Target, a four-helix bundle protein from a Myxococcales bacterium (possibly one domain of it): MRSSLHRLDAYAIGRQFLVELDKALVNAPRSRDVTQAKDAAASVLRNIAEANVTGGPDRARRFQIALNEASECTACLEILELRGVLSGEPLDGLYGLNDRQRATLWPLSRKR

Starting design, a 68-residue minibinder with two helices: QEEEEEEEALEAMAEYLARKLDELRKEIRAAKKSGSSGAGELEAEYIRTYNEFDEVLNRGFDLWEAQQ

Predicted structure:
């Protein structure tokens, strides 16, 4: 049951993060920073999905790649905050989801 | 055995710090809405907590990088 992609806590958090990010950016002007944030969020999901079907030592390595992309999401949020694109409770929620995702991915990246 | 205990401790610390960061964000927002003079102290605590969180995660990354 926990081997299913949809039952992975990290994947569920990543889906919620992308949904909430799209909501928070629904009226944002198009920009390279907005595109990069959405791309990083999607990349986390793609790397989790790849890790989920990967066996052996490469599985942990792929989860580490997903963790790296989640750390990029933190930087993307900070850039959008500094530029005034995101603020307030929606931004706080995104940081919270991202922190939970990083904390959830970390143990997966340690398993061999 | 000691490696396993250290990793379990780092995992628990990462979970604890993620939750603490979330609570601090809520407290900071509440303090700013109410005009409380405590917002600055809460923000300093947030920065310290965030640095601790990064340090915990960086130990995992450093070990992974050394294996490459």
């Amino acid at each position: 049951m926990r081997s299913s992609l949809h039952r992975l806590d990290a994947y569920a958090i990543g889906r919620q993060f992308l949904v909430e990010l799209d909501k928070a950016l629904v009226n944002a002007p198009r920009s390279r920073d907005v595109t990069q944030a959405k791309d990083a969020a999607a990349s986390v999901l793609r790397n989790i999905a790849e890790a989920n079907v990967t066996g052996g030592p490469d599985r942990a390595r792929r989860f580490q790649i997903a963790l790296n992309e989640a750390s990029e999401c933190t930087a993307c949020l900070e850039i959008l905050e500094l530029r005034g694109v995101l603020s307030g409770e929606p931004l706080d929620g995104l940081y919270g989801l991202n922190d939970r995702q990083r904390a959830t991915l970390w143990p997966l990246s340690r398993k061999r | 055995q000691e490696e396993e205990e250290e990793e379990e401790a780092l995992e628990a610390m990462a979970e604890y710090l993620a939750r603490k960061l979330d609570e601090l964000r809520k407290e900071i927002r509440a303090a700013k809405k109410s005009g409380s003079s405590g917002a600055g102290e809460l923000e300093a605590e947030y920065i310290r907590t965030y640095n601790e969180f990064d340090e915990v995660l960086n130990r995992g990354f450093d070990l992974w990088e050394a294996q490459q």

The site was a largely helical surface toward the target's C-terminal end, mixing charged side chains with Tyr95, Trp106 and Pro107. All structures here, and all gains, losses and neutral results, came from computation rather than measurement. The starting design could not be placed reliably on the target. Every change was made in the binder.

## Trial 1: positions 29 and 57

Lysine went in place of Arg29 and tryptophan in place of Leu57, neither of which had known contacts. The result was a poorer predicted binder. Its position also stayed uncertain, so contacts offered no explanation.

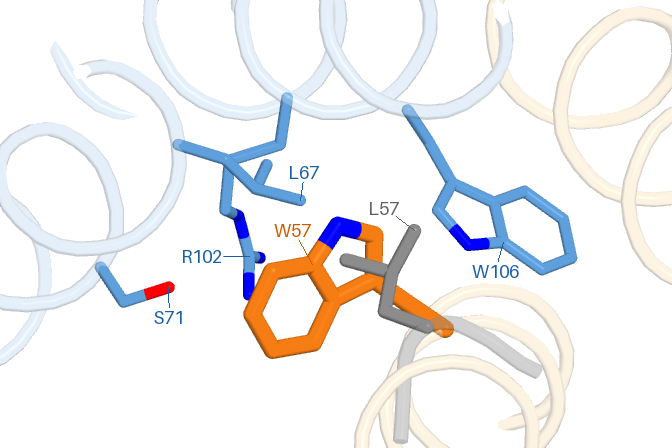
Tryptophan at 57 with target Leu67, Ser71, Arg102 and Trp106 (old side chain gray, new orange, target residues blue). In every panel, a dashed line is a polar contact in that particular model; the text goes by what most predictions agree on, which may be fewer bonds.

## Trial 2: positions 10, 22 and 25

This trial put phenylalanine in place of Leu10, glutamate in place of Asp22 and glycine in place of Arg25. The set was predicted to be damaging, and no dependable pose emerged. Glycine may have destabilized the first helix, but it was not tested alone.

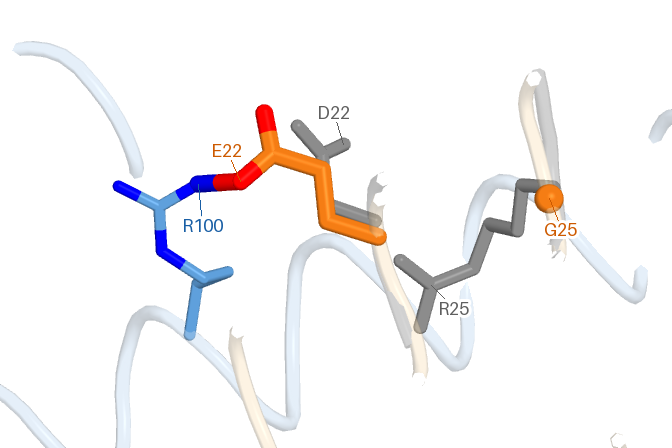
Glycine at 25 and glutamate at 22 with target Arg100, the old binder superposed.

## Trial 3: positions 11 and 60

Tryptophan in place of Glu11 came with valine in place of Gly60. This made a poorer predicted binder. Both added bulk, but without a settled pose no clash could be identified.

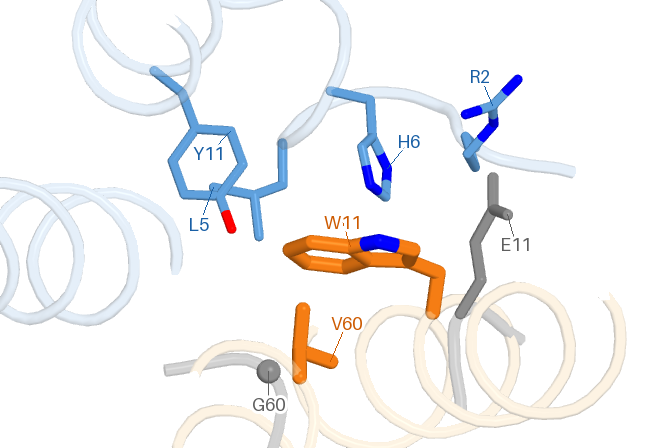
Tryptophan at 11 and valine at 60 with target Arg2, Leu5, His6 and Tyr11, the old binder superposed.

## Trial 4: positions 7, 11 and 61

The changes were aspartate in place of Glu7, leucine in place of Glu11 and tryptophan in place of Phe61. Together they were predicted to be damaging, and the binding position remained unresolved.

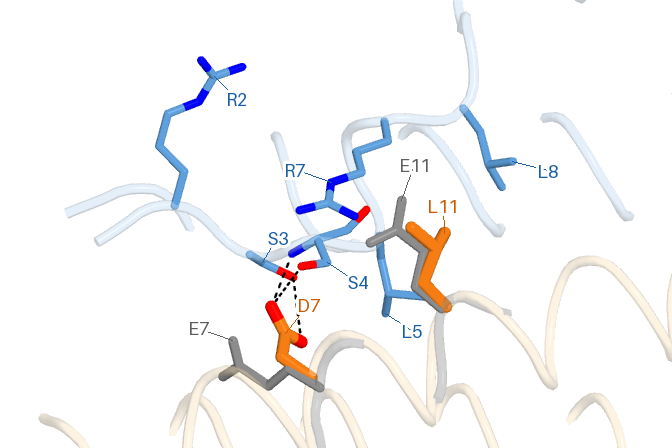
Leucine at 11 and aspartate at 7 with target residues including Arg2, Leu5 and Arg7, the old binder superposed.

## Trial 5: positions 11 and 57

Asparagine went in place of Glu11 and methionine in place of Leu57. The variant was a poorer predicted binder, with no trustworthy contacts to show why.

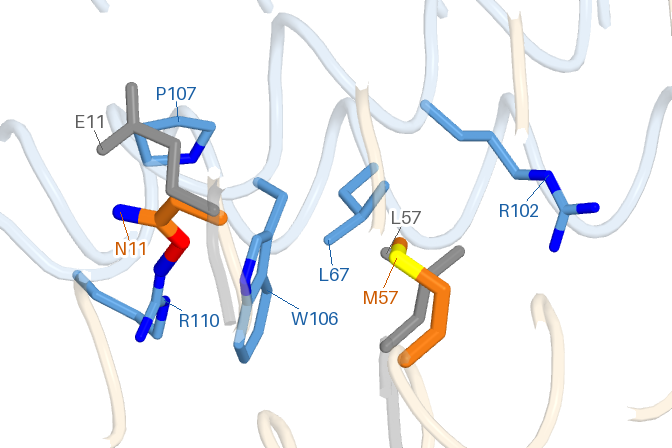
Methionine at 57 and asparagine at 11 with target Arg102, Trp106, Pro107 and Arg110.

## Trial 6: position 8

Aspartate in place of Glu8 shortened a side chain in the first helix while keeping its charge. It was predicted to be tolerated, with essentially no difference. The pose stayed uncertain, and the starting design remained the running best.

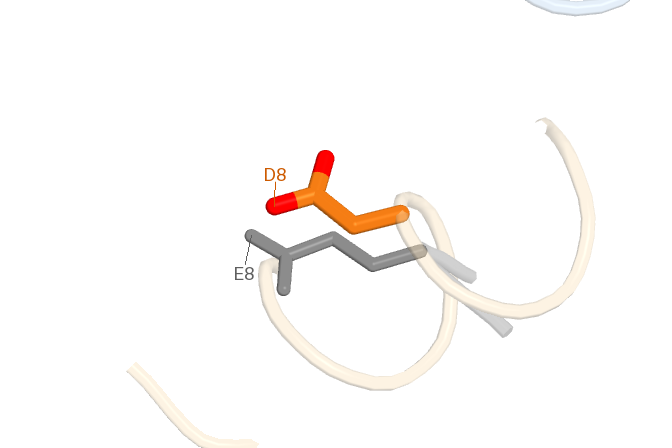
Aspartate at 8, with no target residue near enough to draw.

## Trial 7: position 54

Asparagine in place of Asp54 removed a charge from the second helix while keeping roughly the same shape. In this background it was predicted to be damaging. Neither version had a reliable interface to compare.

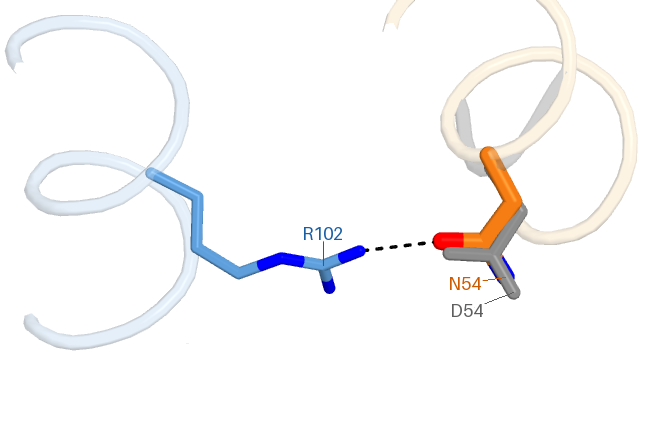
Asparagine at 54 with target Arg102.

## Trial 8: positions 25, 29 and 53

Here tyrosine went in place of Arg25, phenylalanine in place of Arg29 and methionine in place of Phe53. A poorer predicted binder resulted. Two positive charges had gone, but the uncertain pose left their role open.

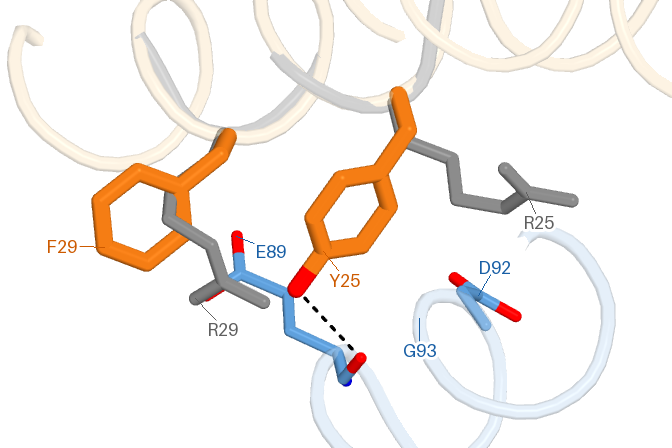
Tyrosine at 25 and phenylalanine at 29 with target Glu89, Asp92 and Gly93, the old binder superposed.

## Trial 9: position 67

Glutamate went in place of Gln67, in the binder's tail, whose contacts were likewise unknown. This was predicted to be advantageous and became the running best. The design now had a credible pose, yet Glu67 made no lasting contact with the target. Long-range attraction to the target's basic C-terminus is one possible reason.

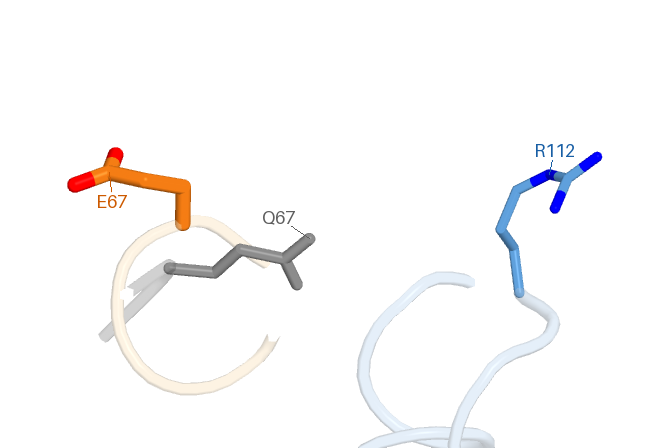
Glutamate at 67 with target Arg112.

## Trial 10: position 11

Arginine went in place of Glu11, which had rested against target Pro107. The variant was a much poorer predicted binder and lost its defined pose. Repulsion from the target's basic end may have contributed, though neutral replacements had also featured in poorer variants, so glutamate's fit may matter too.

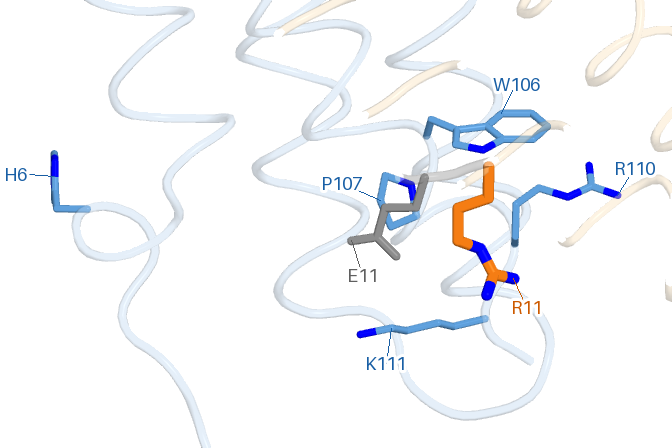
Arginine at 11 with target His6, Trp106, Pro107, Arg110 and Lys111.

## Trial 11: positions 13 and 19

Leucine in place of Met13 was paired with aspartate in place of Arg19; neither old residue had consistently touched the target. The pair gave a better predicted binder and was carried forward. The new residues made no persistent contacts either. Reversing the charge near target Arg100 may have helped, but the two changes were not separated.

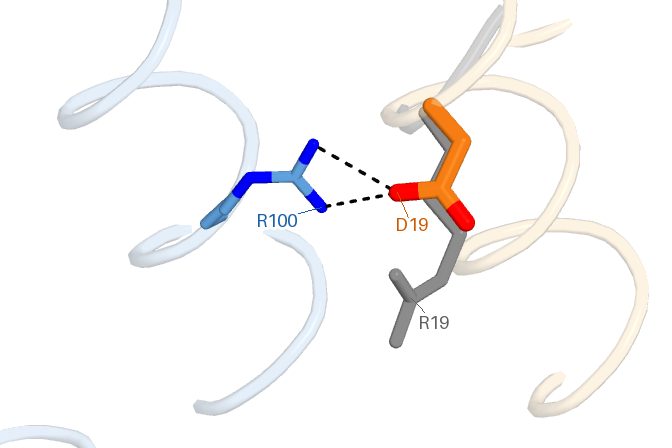
Aspartate at 19 with target Arg100.

## Trial 12: positions 22 and 56

Glutamate went in place of Asp22 and aspartate in place of Val56. Asp22 had formed a salt bridge with target Arg100 while lying near the similarly charged target Asp99, and Val56 had grazed target Trp106. The combination was predicted to be severely damaging, and the pose became unreliable. A longer acid may have fitted badly, or a charge may have been costly at the formerly hydrophobic position 56.

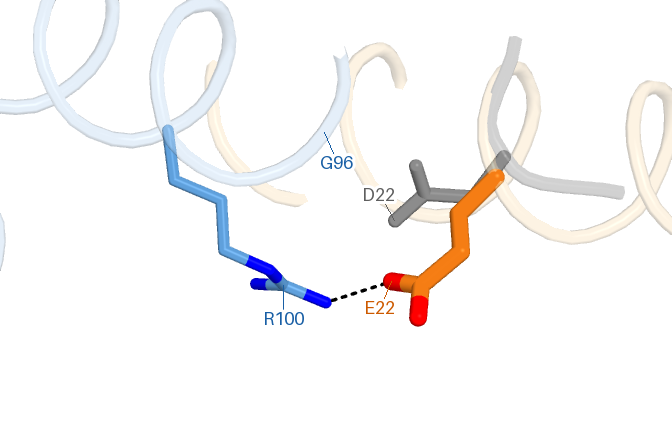
Glutamate at 22 with target Gly96 and Arg100.

## Trial 13: positions 11, 54 and 57

This trial put aspartate in place of Glu11, valine in place of Asp54 and glycine in place of Leu57. Glu11 had lain against target Trp106 and Pro107, and Asp54 had paired with target Arg102. Leu57 had nestled against target Arg102 and Trp106, with a backbone hydrogen bond to the latter. The outcome was a far poorer predicted binder with no settled position. Losing packing and a salt bridge together probably undermined the interface.

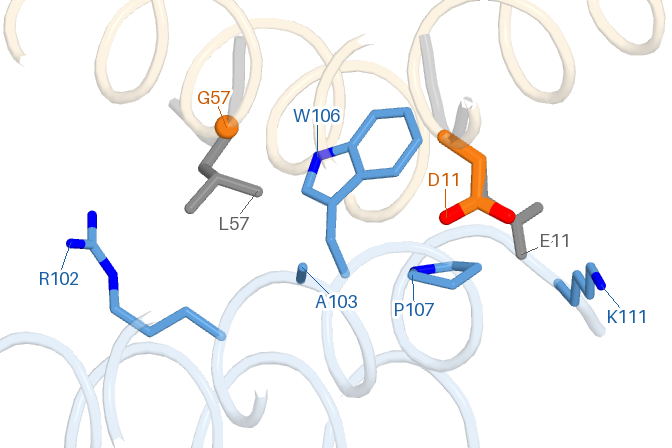
Aspartate at 11 and glycine at 57 with target Arg102, Trp106 and Pro107, superposed on the earlier pose.

## Trial 14: positions 54 and 64

Asparagine went in place of both Asp54, the salt-bridge partner of target Arg102, and Trp64, which had no regular target contact. The pair was predicted to be advantageous and became the running best. Asn54 hydrogen-bonded to target Arg102, Asn64 brushed target Arg110 and Arg112, and binder Tyr50 now met target Thr74. Asparagine at 54 alone had fared worse in trial 7, so the gain may have come from position 64 or the altered background.

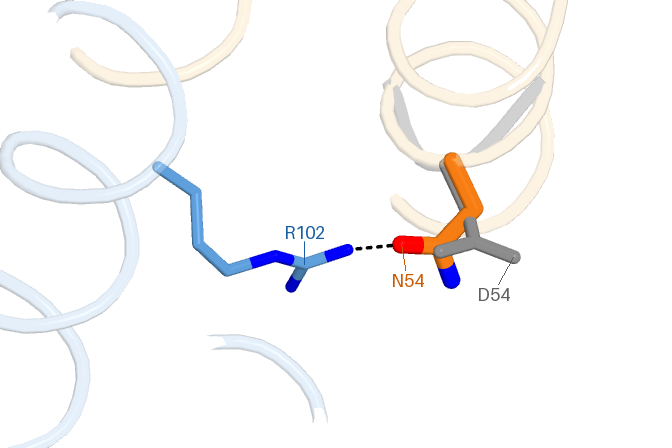
Asparagine at 54 beside target Arg102.

## Trial 15: positions 25 and 64

Serine went in place of Arg25 and arginine in place of Asn64. Arg25 had lain along target Asp92 and Tyr95 and formed a salt bridge with target Asp99; Asn64 had only skimmed target Arg110 and Arg112. The prediction was of severe damage, and the binder could no longer be placed reliably. Serine lacked arginine's reach and charge, while Arg64 may have been repelled by the target's arginines.

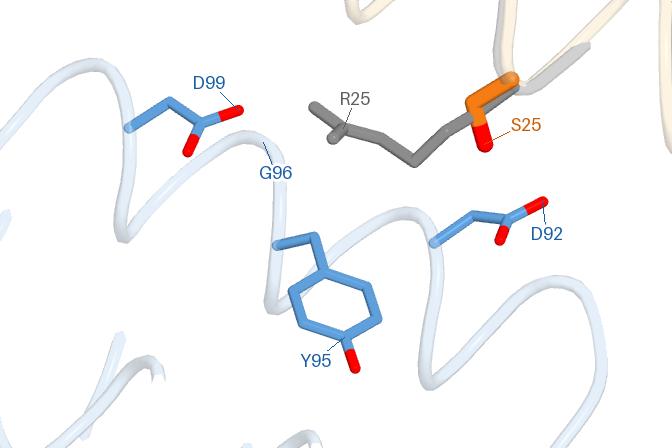
Serine at 25 with target Asp92, Tyr95, Gly96 and Asp99, superposed on the earlier pose.

## Trial 16: positions 29 and 60

Glutamate in place of Arg29 came with serine in place of Gly60. Arg29 had contacted target Gly88 and Glu89, hydrogen-bonded to the Gly88 backbone and paired with target Asp92. The backbone of Gly60 had hydrogen-bonded to target Arg110. This was a much poorer predicted binder. Glu29 now faced the negative charge of target Asp92, Ser60 only grazed target Arg110, and binder Glu7 and Phe61 lost contacts with target Trp106 and Gln64, respectively. Both ends of the interface had probably loosened.

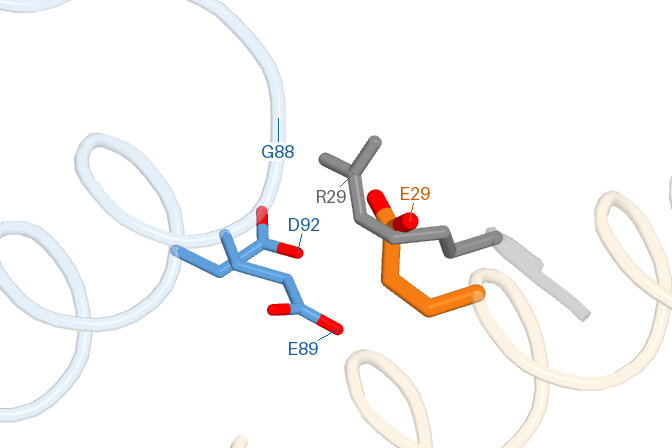
Glutamate at 29 with target Gly88, Glu89 and Asp92.

## Trial 17: positions 22 and 58

Asparagine went in place of Asp22, which had bridged to target Arg100 near target Asp99, and alanine in place of Asn58, which had no stable target contact. The changes were predicted to be strongly damaging. Asn22 only brushed target Gly96, and Ala58 stayed clear. Binder Ala18 gained contact with target Asp99, but binder Glu7 and Tyr50 lost packing, and the salt bridge that binder Asp19 had by then formed with target Arg100 disappeared. Losing both bridges to that arginine was a likely cause.

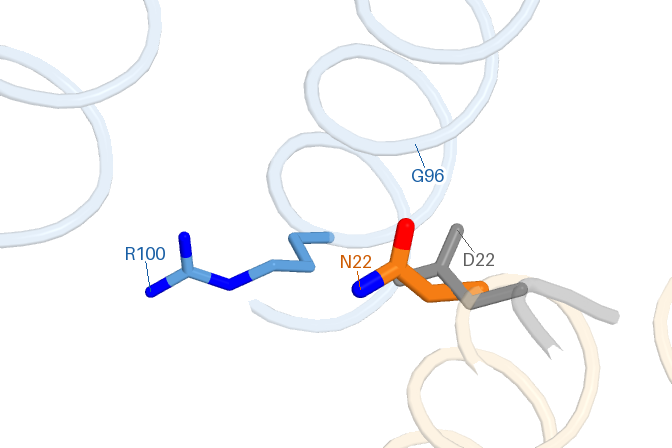
Asparagine at 22 with target Gly96 and Arg100.

## Trial 18: positions 50, 61 and 68

The changes were lysine in place of Tyr50, glutamine in place of Phe61 and serine in place of Gln68. Tyr50 had touched target Thr74, Phe61 had leaned on target Gln64 and Leu67, and Gln68 had no consistent partner. The trio made a better predicted binder and was kept. Lys50 formed a salt bridge with target Glu78, Gln61 lightly touched target Gln64 and Asn68, and Ser68 stayed free. Binder Ala18 met target Asp99, while binder Asp22 no longer crowded it. Better charge matching plausibly helped, though no change was isolated.

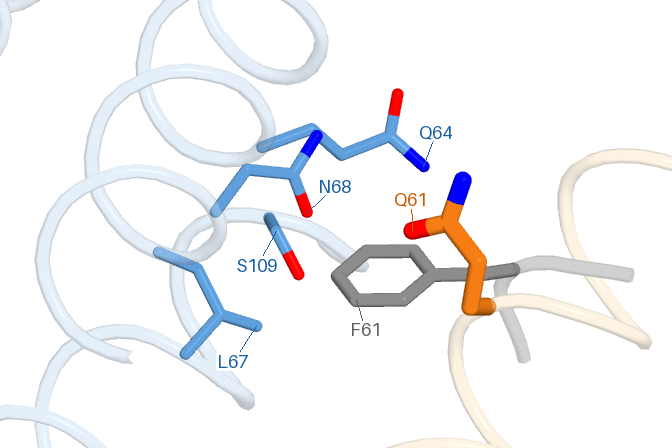
Glutamine at 61 with target Gln64, Leu67, Asn68 and Ser109.

## Trial 19: positions 7 and 27

Lysine went in place of Glu7 and glutamine in place of Glu27. Glu7 had lain against target Trp106 and Arg110, forming a salt bridge with the arginine; Glu27 had no lasting contact. A far poorer predicted binder came out. Lys7 kept the packing but put a positive charge beside target Arg110, which also lost its hydrogen bond to binder Gly60. Gln27 stayed clear, making the charge reversal the likelier cause.

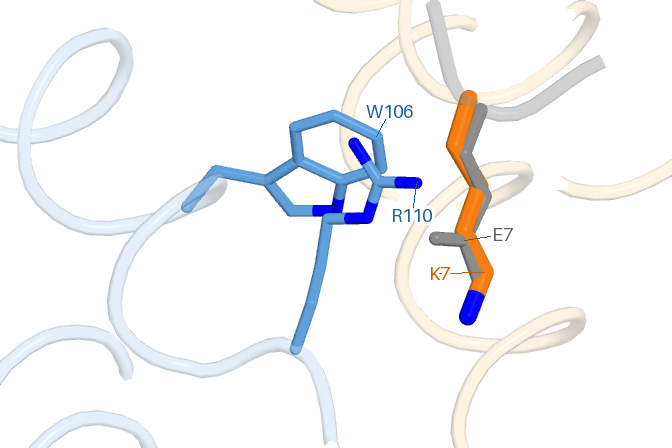
Lysine at 7 with target Trp106 and Arg110.

## The overall best and what the target wants

The design from trial 18 was the overall best, a far better predicted binder than the start, with a confidently modelled interface. Its sequence was: QEEEEEEEALEALAEYLADKLDELRKEIRAAKKSGSSGAGELEAEYIRTKNEFNEVLNRGQDLNEAES

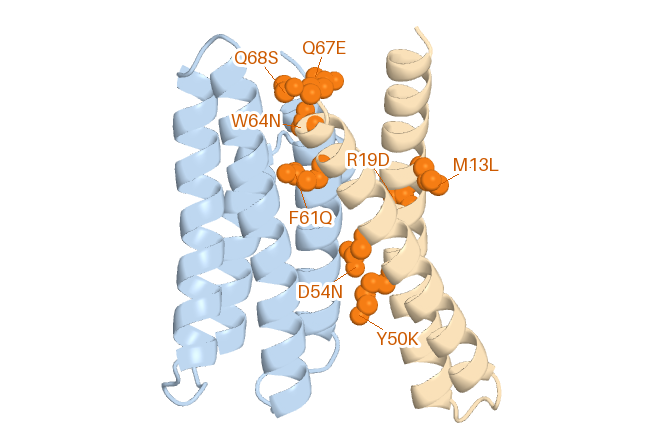
The final complex, target pale blue and binder pale orange, with side chains that differ from the start as orange spheres.

The predictions favored matching the target's charges patch by patch. Binder Glu3 and Glu7 paired with target Arg110, and binder Asp19 and Asp22 with target Arg100. The target's acids called for long, basic side chains: binder Arg25 for Asp99, Arg29 for Asp92 and Lys50 for Glu78. Neutral binder Asn54 sufficed for a hydrogen bond to target Arg102, and binder Glu15 made one to target His6.

The favored design also covered the target's nonpolar surfaces. Binder Leu10 and Leu57 met target Trp106, binder Phe53 lay over target Asp99, Arg102 and Ala103, and binder Leu63 met target Arg110. Glutamate at 11 rested on target Pro107, and glycine at 60 kept a backbone hydrogen bond to target Arg110. Polar residues served at 61 and 64, and an acid was favored at 67.

The predictions argued against positive charge at binder positions 7 and 11, an acid at 29, neutralizing 22, and shrinking 25 or 57. Of these, only the change at 11 was tested alone, so the others are less certain.